# Mutating a minibinder against an SCP2 domain-containing protein

The target is an SCP2 domain-containing protein from Actinomycetes.

Target sequence: MTADVTMKAAPTAPGFLTEEWAEDVRRALNAGPDEEARAAKLPNYWRWIEGVRSAYSYSWALGVVGLPDGQDSSAYLHVDWQDGQCVKAAVLGPAQPADVAADYVLRGGLASWQRLLSNECDPRRVVMYRELRLEKGDTLAFFQGIYFFAEAIGMLSKVPVRL

Starting binder sequence: SDESEKEILSESTRQTVLSQLRSLRKGYRALGSTPKYDRRIRAINYLIRKVENPEERVNLELVGIAIFVLGAGLFIPGDDLEVDEDFLNRV

Predicted structure:
Amino acid sequence: MTADVTMKAAPTAPGFLTEEWAEDVRRALNAGPDEEARAAKLPNYWRWIEGVRSAYSYSWALGVVGLPDGQDSSAYLHVDWQDGQCVKAAVLGPAQPADVAADYVLRGGLASWQRLLSNECDPRRVVMYRELRLEKGDTLAFFQGIYFFAEAIGMLSKVPVRL
Amino acid sequence: SDESEKEILSESTRQTVLSQLRSLRKGYRALGSTPKYDRRIRAINYLIRKVENPEERVNLELVGIAIFVLGAGLFIPGDDLEVDEDFLNRV
Repeated sequence: MTADVTMKAAPTAPGFLTEEWAEDVRRALNAGPDEEARAAKLPNYWRWIEGVRSAYSYSWALGVVGLPDGQDSSAYLHVDWQDGQCVKAAVLGPAQPADVAADYVLRGGLASWQRLLSNECDPRRVVMYRELRLEKGDTLAFFQGIYFFAEAIGMLSKVPVRL
Repeated sequence: SDESEKEILSESTRQTVLSQLRSLRKGYRALGSTPKYDRRIRAINYLIRKVENPEERVNLELVGIAIFVLGAGLFIPGDDLEVDEDFLNRV
């Protein structure tokens, strides 16, 4: 019996909020939605997102609060876009939203992140129920790119991660 | 609280939001009349009336969320996510 690739010691998924996970996030953000995901919405939706993405040159810091390892237990996934490419993703330590060097800072609790990272994440519900709340950055400008943001959030649920 | 998040919108912001809401309304009107689309048009009309009034304090983030949800509904076949009366009352 041959041990196929799936039966070998499976690679351990990167831990949440590790640099390996952030790099996997960067790659997933640049790969974008697969054929099945693209088929779920009308073509003009994706054309509109590409119009936003192609010139998008802002940064997000997506923060988690309430981590189990102490008070002030927070961390951020920092994502840097340049002309529609995610050129860097990194993990930042605890900071108040106003002190985070990003154009937009959003934060949510650990339970919200667990839902966001699940394979059954619906990014529209994440936005609608304010599972991540905008705490720094211009509200109107942020929402002008909101479909791009929502699809990016949807890609996080496709990244293998160990909580 | 929800009241502490409400603000008087600048003229520039108000006109941008109205342009988006009017575009959404045109999009739904083009799809034909169904109970679902008529309900969404009524939600859009409510938002337009709140935003049109320059003295009205509104929660801009909730307006943005409503525009996002209603806009996504134009592109997702069978979409059931609604901006309901409870949501609208918080705006």

Nothing here was measured experimentally; all structures and binding effects are computational predictions.

## Leu81→Asn + Glu82→Lys

Relative to the starting binder, would Leu81→Asn + Glu82→Lys be expected to raise or lower binding?

Result: Lower it, most likely, so the starting design remains the current lead. Leu81, in a binder loop, lies against the target's Arg124, Arg125 and Met128, whereas Asn81 offers only a hydrogen bond to Arg125. Lys82 gives up the glutamate's faint contact with Met128. Lost nonpolar packing at position 81 is the likelier cause, though the mutations are not separated.

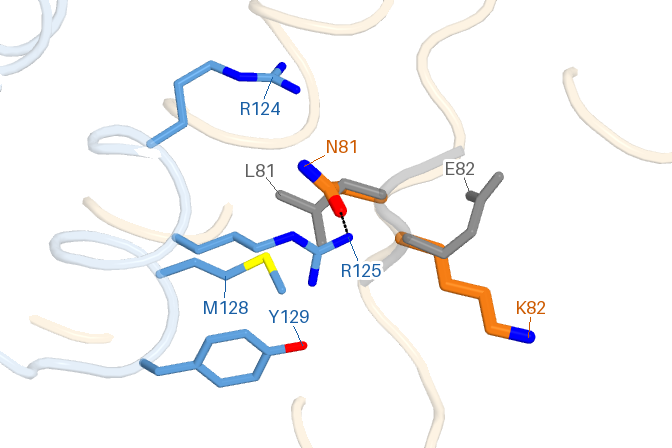
Leu81→Asn + Glu82→Lys, with old side chains gray, new ones orange, and target residues Arg124, Arg125, Met128 and Tyr129 blue. Dashes in these pictures mark polar contacts in a single prediction; the text goes by what most predictions agree on, which may be fewer bonds.

## Gly64→Leu + Val69→Phe

Would swapping the current lead for the Gly64→Leu + Val69→Phe mutant improve predicted binding?

Result: Yes, an improvement, and both mutations are carried forward. Both sit in the binder's third helix. Gly64 only grazes target Phe143, while leucine reaches Thr139, Leu140 and Phe143, plausibly covering a largely nonpolar patch. Phe69 keeps valine's contact with target Met128 and adds Arg124, although binder Leu81 loses touch with Met128. Either mutation could account for the gain.

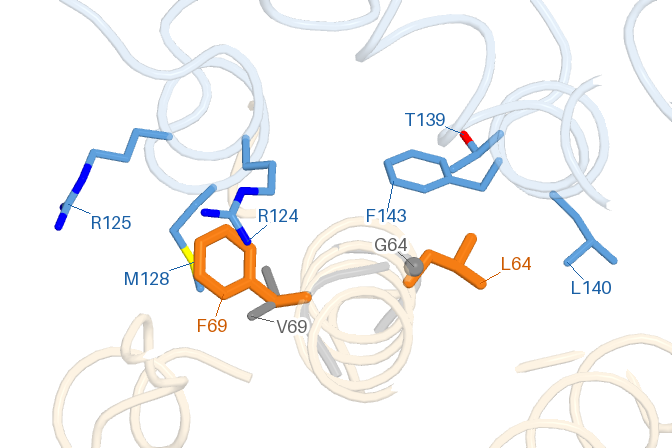
Gly64→Leu + Val69→Phe beside target residues Arg124, Met128, Thr139, Leu140 and Phe143.

## Ile65→Trp + Phe69→Trp

Does the Ile65→Trp + Phe69→Trp mutant still hold onto the target as well as the current lead?

Result: No, it is predicted to hold on far less well. In the third helix, Ile65 fits against the target's Val127, Met128, Arg130 and Phe143; tryptophan leaves Arg130 and reaches Phe142 and Ile146. Trp69 trades target Arg124 for Arg125, and binder Phe68 loses target Val127. Two bulky rings may crowd this helix face, so touching more residues need not mean fitting better.

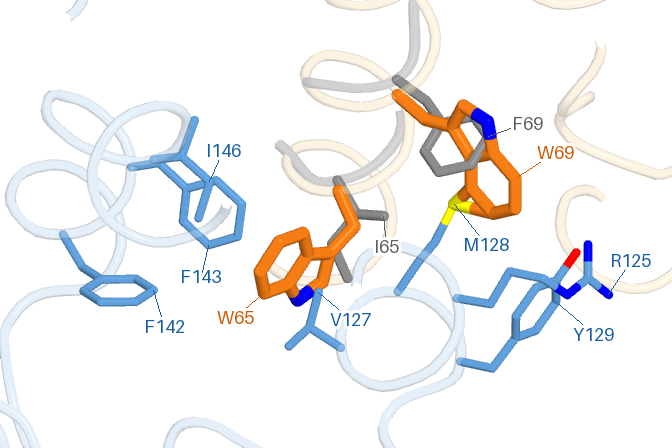
Ile65→Trp + Phe69→Trp among target residues Arg125, Val127, Met128, Phe142, Phe143 and Ile146.

## Phe69→Val + Ala72→Leu

Compared with the current lead, should Phe69→Val + Ala72→Leu raise or lower predicted binding?

Result: Raise it, most likely, and this mutant becomes the current lead. Position 69 returns to valine, touching only target Met128. One helical turn along, Ala72's backbone hydrogen bond to target Tyr147 gives way to a leucine resting against Tyr147 and Arg124. Binder Phe75 also gains contact with Tyr147, and binder Asp80 forms a salt bridge with Arg124. Bulk may be better placed at 72 than at 69, though neither mutation is tested alone.

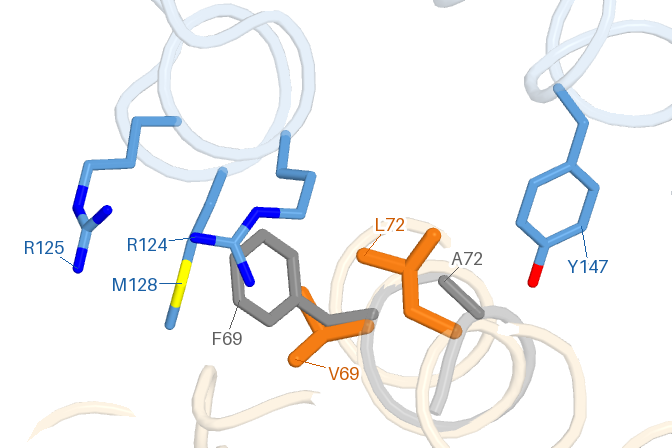
Phe69→Val + Ala72→Leu with target residues Arg124, Arg125, Met128 and Tyr147.

## Pro77→Ala + Asp79→His

Would replacing the current lead with the Pro77→Ala + Asp79→His mutant give a better binder?

Result: No, the prediction is a lateral change, and the lead stays. In this binder loop, alanine loses proline's contact with target Leu42, and histidine replaces aspartate's salt bridge to target Arg124 with a hydrogen bond. Neither original interaction appears essential.

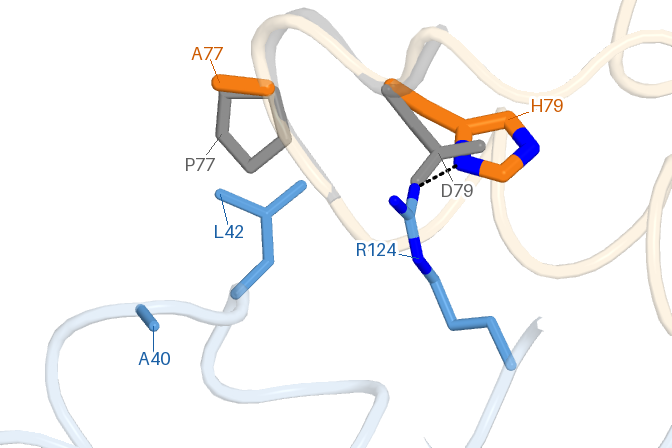
Pro77→Ala + Asp79→His near target residues Ala40, Leu42 and Arg124.

## Leu64→Val + Phe68→Leu

Does the Leu64→Val + Phe68→Leu mutant grip the target as well as the current lead?

Result: No, its computed grip is far weaker. Phe68, in the third helix, nestles among the target's Arg124, Val127, Ile146, Tyr147 and Ala150. With both side chains shortened, the binder shifts: Leu68 takes over the target patch Leu64 had covered, and Val64 makes no lasting contact. Binder Thr13 and Thr16 also leave target Leu140. The aromatic ring may be what seats the helix, although Val64 could share the blame.

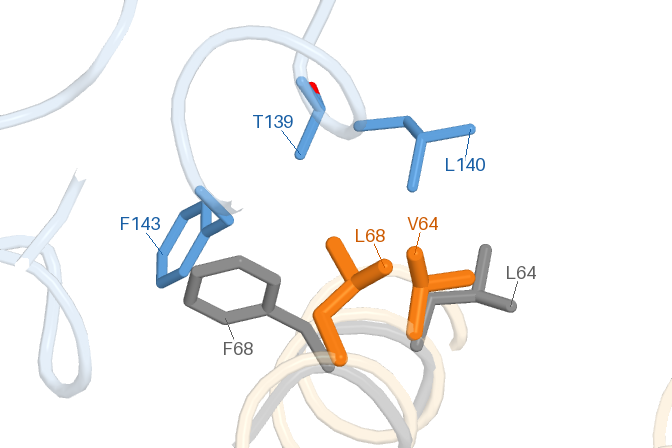
Leu64→Val + Phe68→Leu by target residues Thr139, Leu140 and Phe143, with the old binder laid onto the new pose.

## Glu5→Pro + Phe75→Tyr

Would Glu5→Pro + Phe75→Tyr be expected to raise or lower binding relative to the current lead?

Result: Neither; it would likely leave binding unchanged, and it is not kept. Near the binder's N-terminus, Pro5 forfeits salt bridges to target Arg130 and Arg133, suggesting they contribute little. At the end of the third helix, Tyr75 preserves phenylalanine's backbone hydrogen bond with target Leu42 and its contacts with Asn44, Tyr45 and Tyr147. Either ring seems to suit this site.

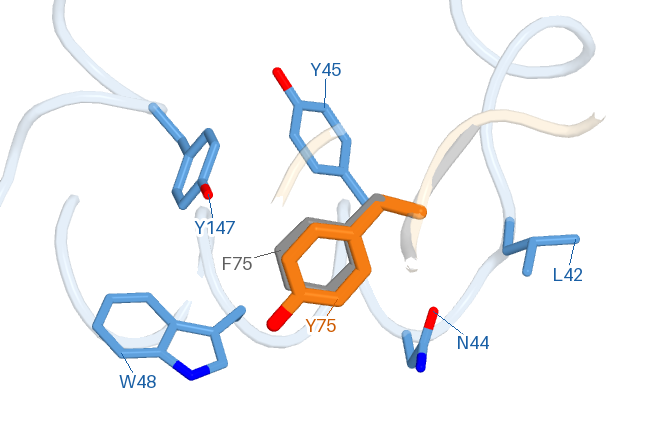
Phe75→Tyr with target residues Leu42, Asn44, Tyr45, Trp48 and Tyr147.

## Leu72→Ile + Leu81→Asp

Would trading the current lead for the Leu72→Ile + Leu81→Asp mutant improve binding?

Result: No, a predicted setback. Ile72 still meets target Arg124 and Tyr147, and adds Tyr45. Asp81 exchanges leucine's packing against target Arg124, Arg125 and Met128 for a salt bridge to Arg125, while binder Asp80 loses its bridge to Arg124. As with Asn81, a polar interaction seems a poor substitute for nonpolar coverage, though the branching of Ile72 may also matter.

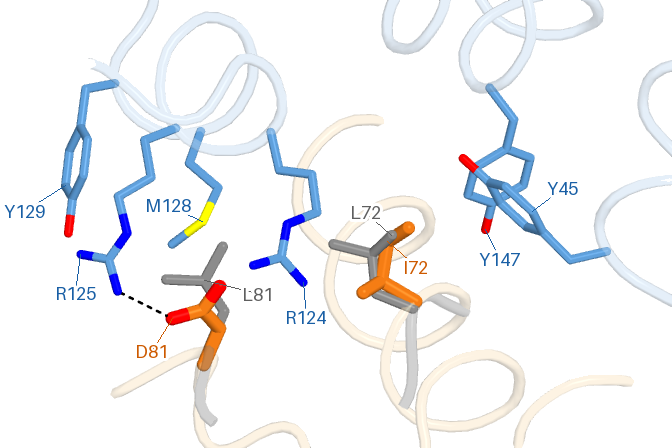
Leu72→Ile + Leu81→Asp beside target residues Tyr45, Arg124, Arg125, Met128 and Tyr147.

## Glu5→Leu + Ile67→Val

Does the Glu5→Leu + Ile67→Val mutant hold on as well as the current lead?

Result: Yes, just as well by prediction, so the lead is unchanged. Leu5 drops the salt bridges to target Arg130 and Arg133, which again look dispensable, perhaps because water competes for these charges. Position 67, in the third helix, only brushes target Tyr147 with either side chain.

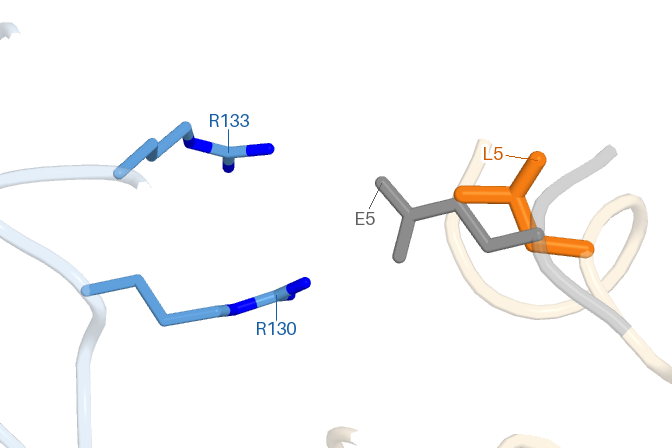
Glu5→Leu near target residues Arg130 and Arg133.

## Asn53→Asp + Asp79→Asn

Against the current lead, is Asn53→Asp + Asp79→Asn expected to raise or lower binding?

Result: Neither; binding would likely stay about the same, and the lead stands. Binder loop position 53 has no lasting target contact before or after. Asn79 turns the salt bridge with target Arg124 into a hydrogen bond, as His79 did, so a negative charge seems optional there.

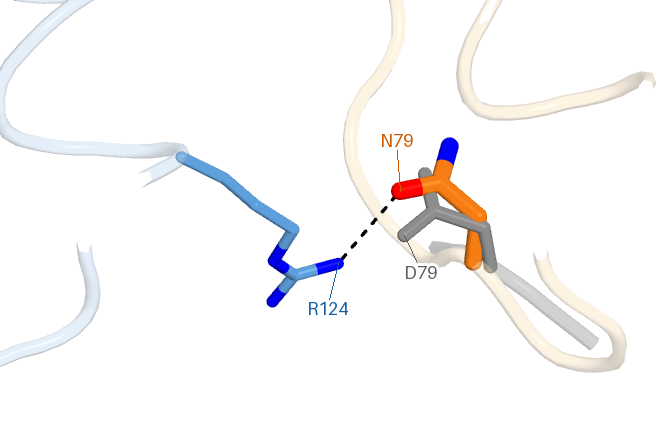
Asp79→Asn next to target residue Arg124.

## Pro77→Asp + Phe87→Met

Would the Pro77→Asp + Phe87→Met mutant improve on the current lead?

Result: No, it is computed to be a lateral change and is set aside. Asp77 retains only a glancing contact with target Leu42, where proline sat closely. In the binder's fourth helix, methionine meets target Met128 as phenylalanine did, suggesting that this contact needs no aromatic ring.

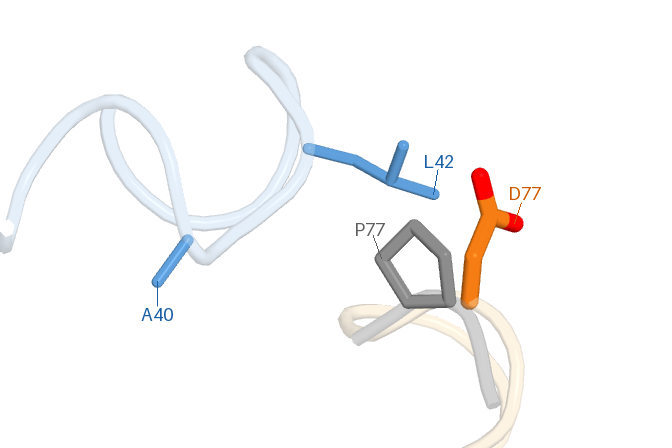
Pro77→Asp near target residues Ala40 and Leu42.

## Phe68→Arg + Phe75→Ile

With Phe68→Arg + Phe75→Ile, does the binder still hold onto the target as well as before?

Result: No, it is predicted to hold on far less well than the current lead. Arg68 forms hydrogen bonds with target Gln144 and the Phe143 backbone and stays against Ile146 and Tyr147, but abandons Arg124, Val127 and Ala150. Ile75 loses the backbone hydrogen bond to target Leu42, along with the Tyr45 and Tyr147 contacts. A charge in a mostly nonpolar pocket and the missing ring at 75 could both be costly.

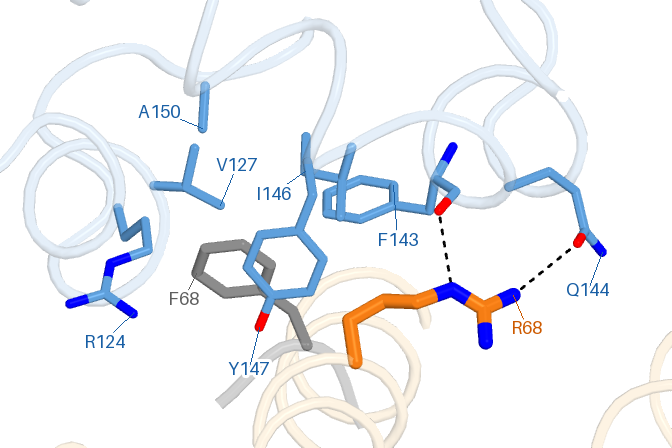
Phe68→Arg among target residues Arg124, Val127, Phe143, Gln144, Ile146, Tyr147 and Ala150.

## Arg57→Lys + Val63→Ile

Relative to the current lead, would Arg57→Lys + Val63→Ile raise or lower modelled binding?

Result: Neither, most likely, and the lead is retained. Position 57 lies in a binder loop and position 63 in the third helix. Neither engages the target before or after, and both mutations preserve the side chain's character.

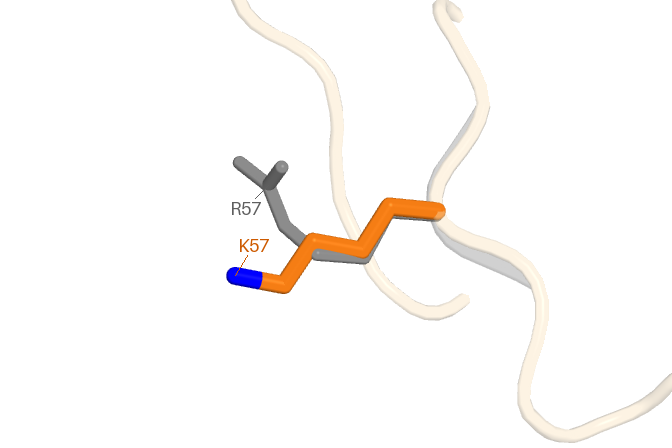
Arg57→Lys, with no target residue close enough to be drawn.

## Asp2→Asn + Glu82→Asp

Would exchanging the current lead for the Asp2→Asn + Glu82→Asp mutant improve predicted binding?

Result: No, it is a lateral change and is not adopted. Neutral Asn2 loses the salt bridge to target Arg130, and binder Glu5 loses its bridge to target Arg133. Loop position 82 merely skims target Met128 either way. The binder's N-terminal charges again appear to matter little.

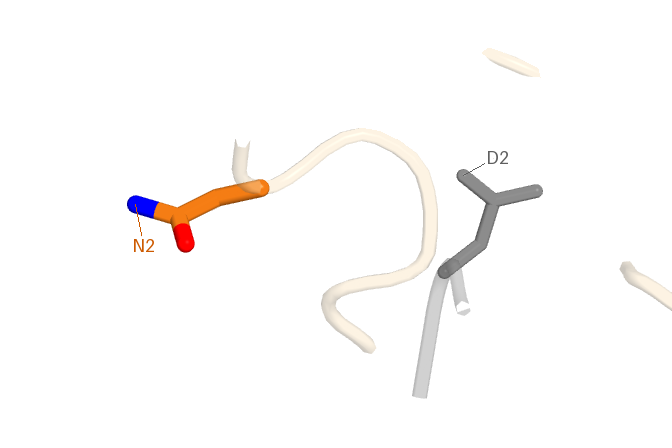
Asp2→Asn, with the old binder laid onto the new pose and no target residue near enough to be drawn.

## Leu62→Ile + Leu64→Glu

Does the Leu62→Ile + Leu64→Glu mutant keep as good a hold on the target as the current lead?

Result: Yes, the predicted hold is about the same, and the lead stays. In the third helix, Ile62 maintains contact with target Arg130. Glu64 loses target Thr139 but still lies along Leu140 and Phe143, and binder Leu60 now reaches Leu140. Glutamate's methylene groups may partly stand in for leucine while its charge stays in water.

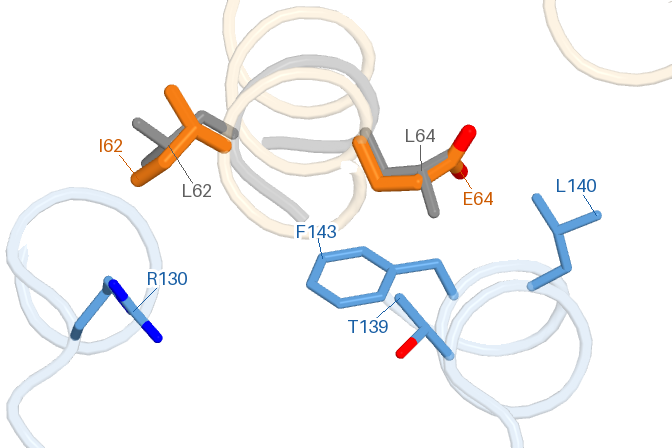
Leu62→Ile + Leu64→Glu with target residues Arg130, Thr139, Leu140 and Phe143.

## Which design comes out best?

The best is the lead established by Phe69→Val + Ala72→Leu. It differs from the start only by Gly64→Leu + Ala72→Leu, yet is predicted to bind far better, with a confidently modelled interface.

Final binder sequence: SDESEKEILSESTRQTVLSQLRSLRKGYRALGSTPKYDRRIRAINYLIRKVENPEERVNLELVLIAIFVLGLGLFIPGDDLEVDEDFLNRV

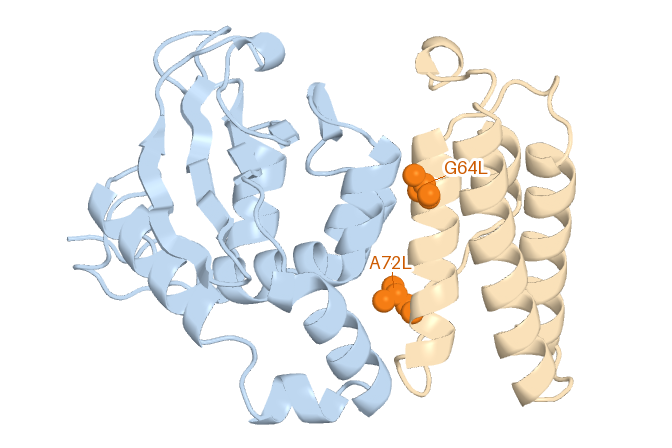
The final complex, with the target pale blue, the binder pale orange and side chains that differ from the start as orange spheres.

## What does this target want from a binder?

The predictions favor a largely nonpolar face on the binder's third helix, although paired mutations make each position's role an inference. They favor phenylalanine at 68, in the pocket lined by target Val127, Ile146, Tyr147 and Ala150; leucine at 72, against target Arg124 and Tyr147; and phenylalanine or tyrosine at 75, beside target Asn44 and Tyr45. Position 64 suits a side chain long enough to reach target Leu140 and Phe143, with leucine or glutamate both serving. Beyond the helix, leucine at 81 fares better than asparagine or aspartate.

Salt bridges from binder positions 2, 5 and 79 appear optional. The mutations to avoid are paired tryptophans at 65 and 69, short polar residues at 81, and combinations that remove the aromatic ring at 68 or 75.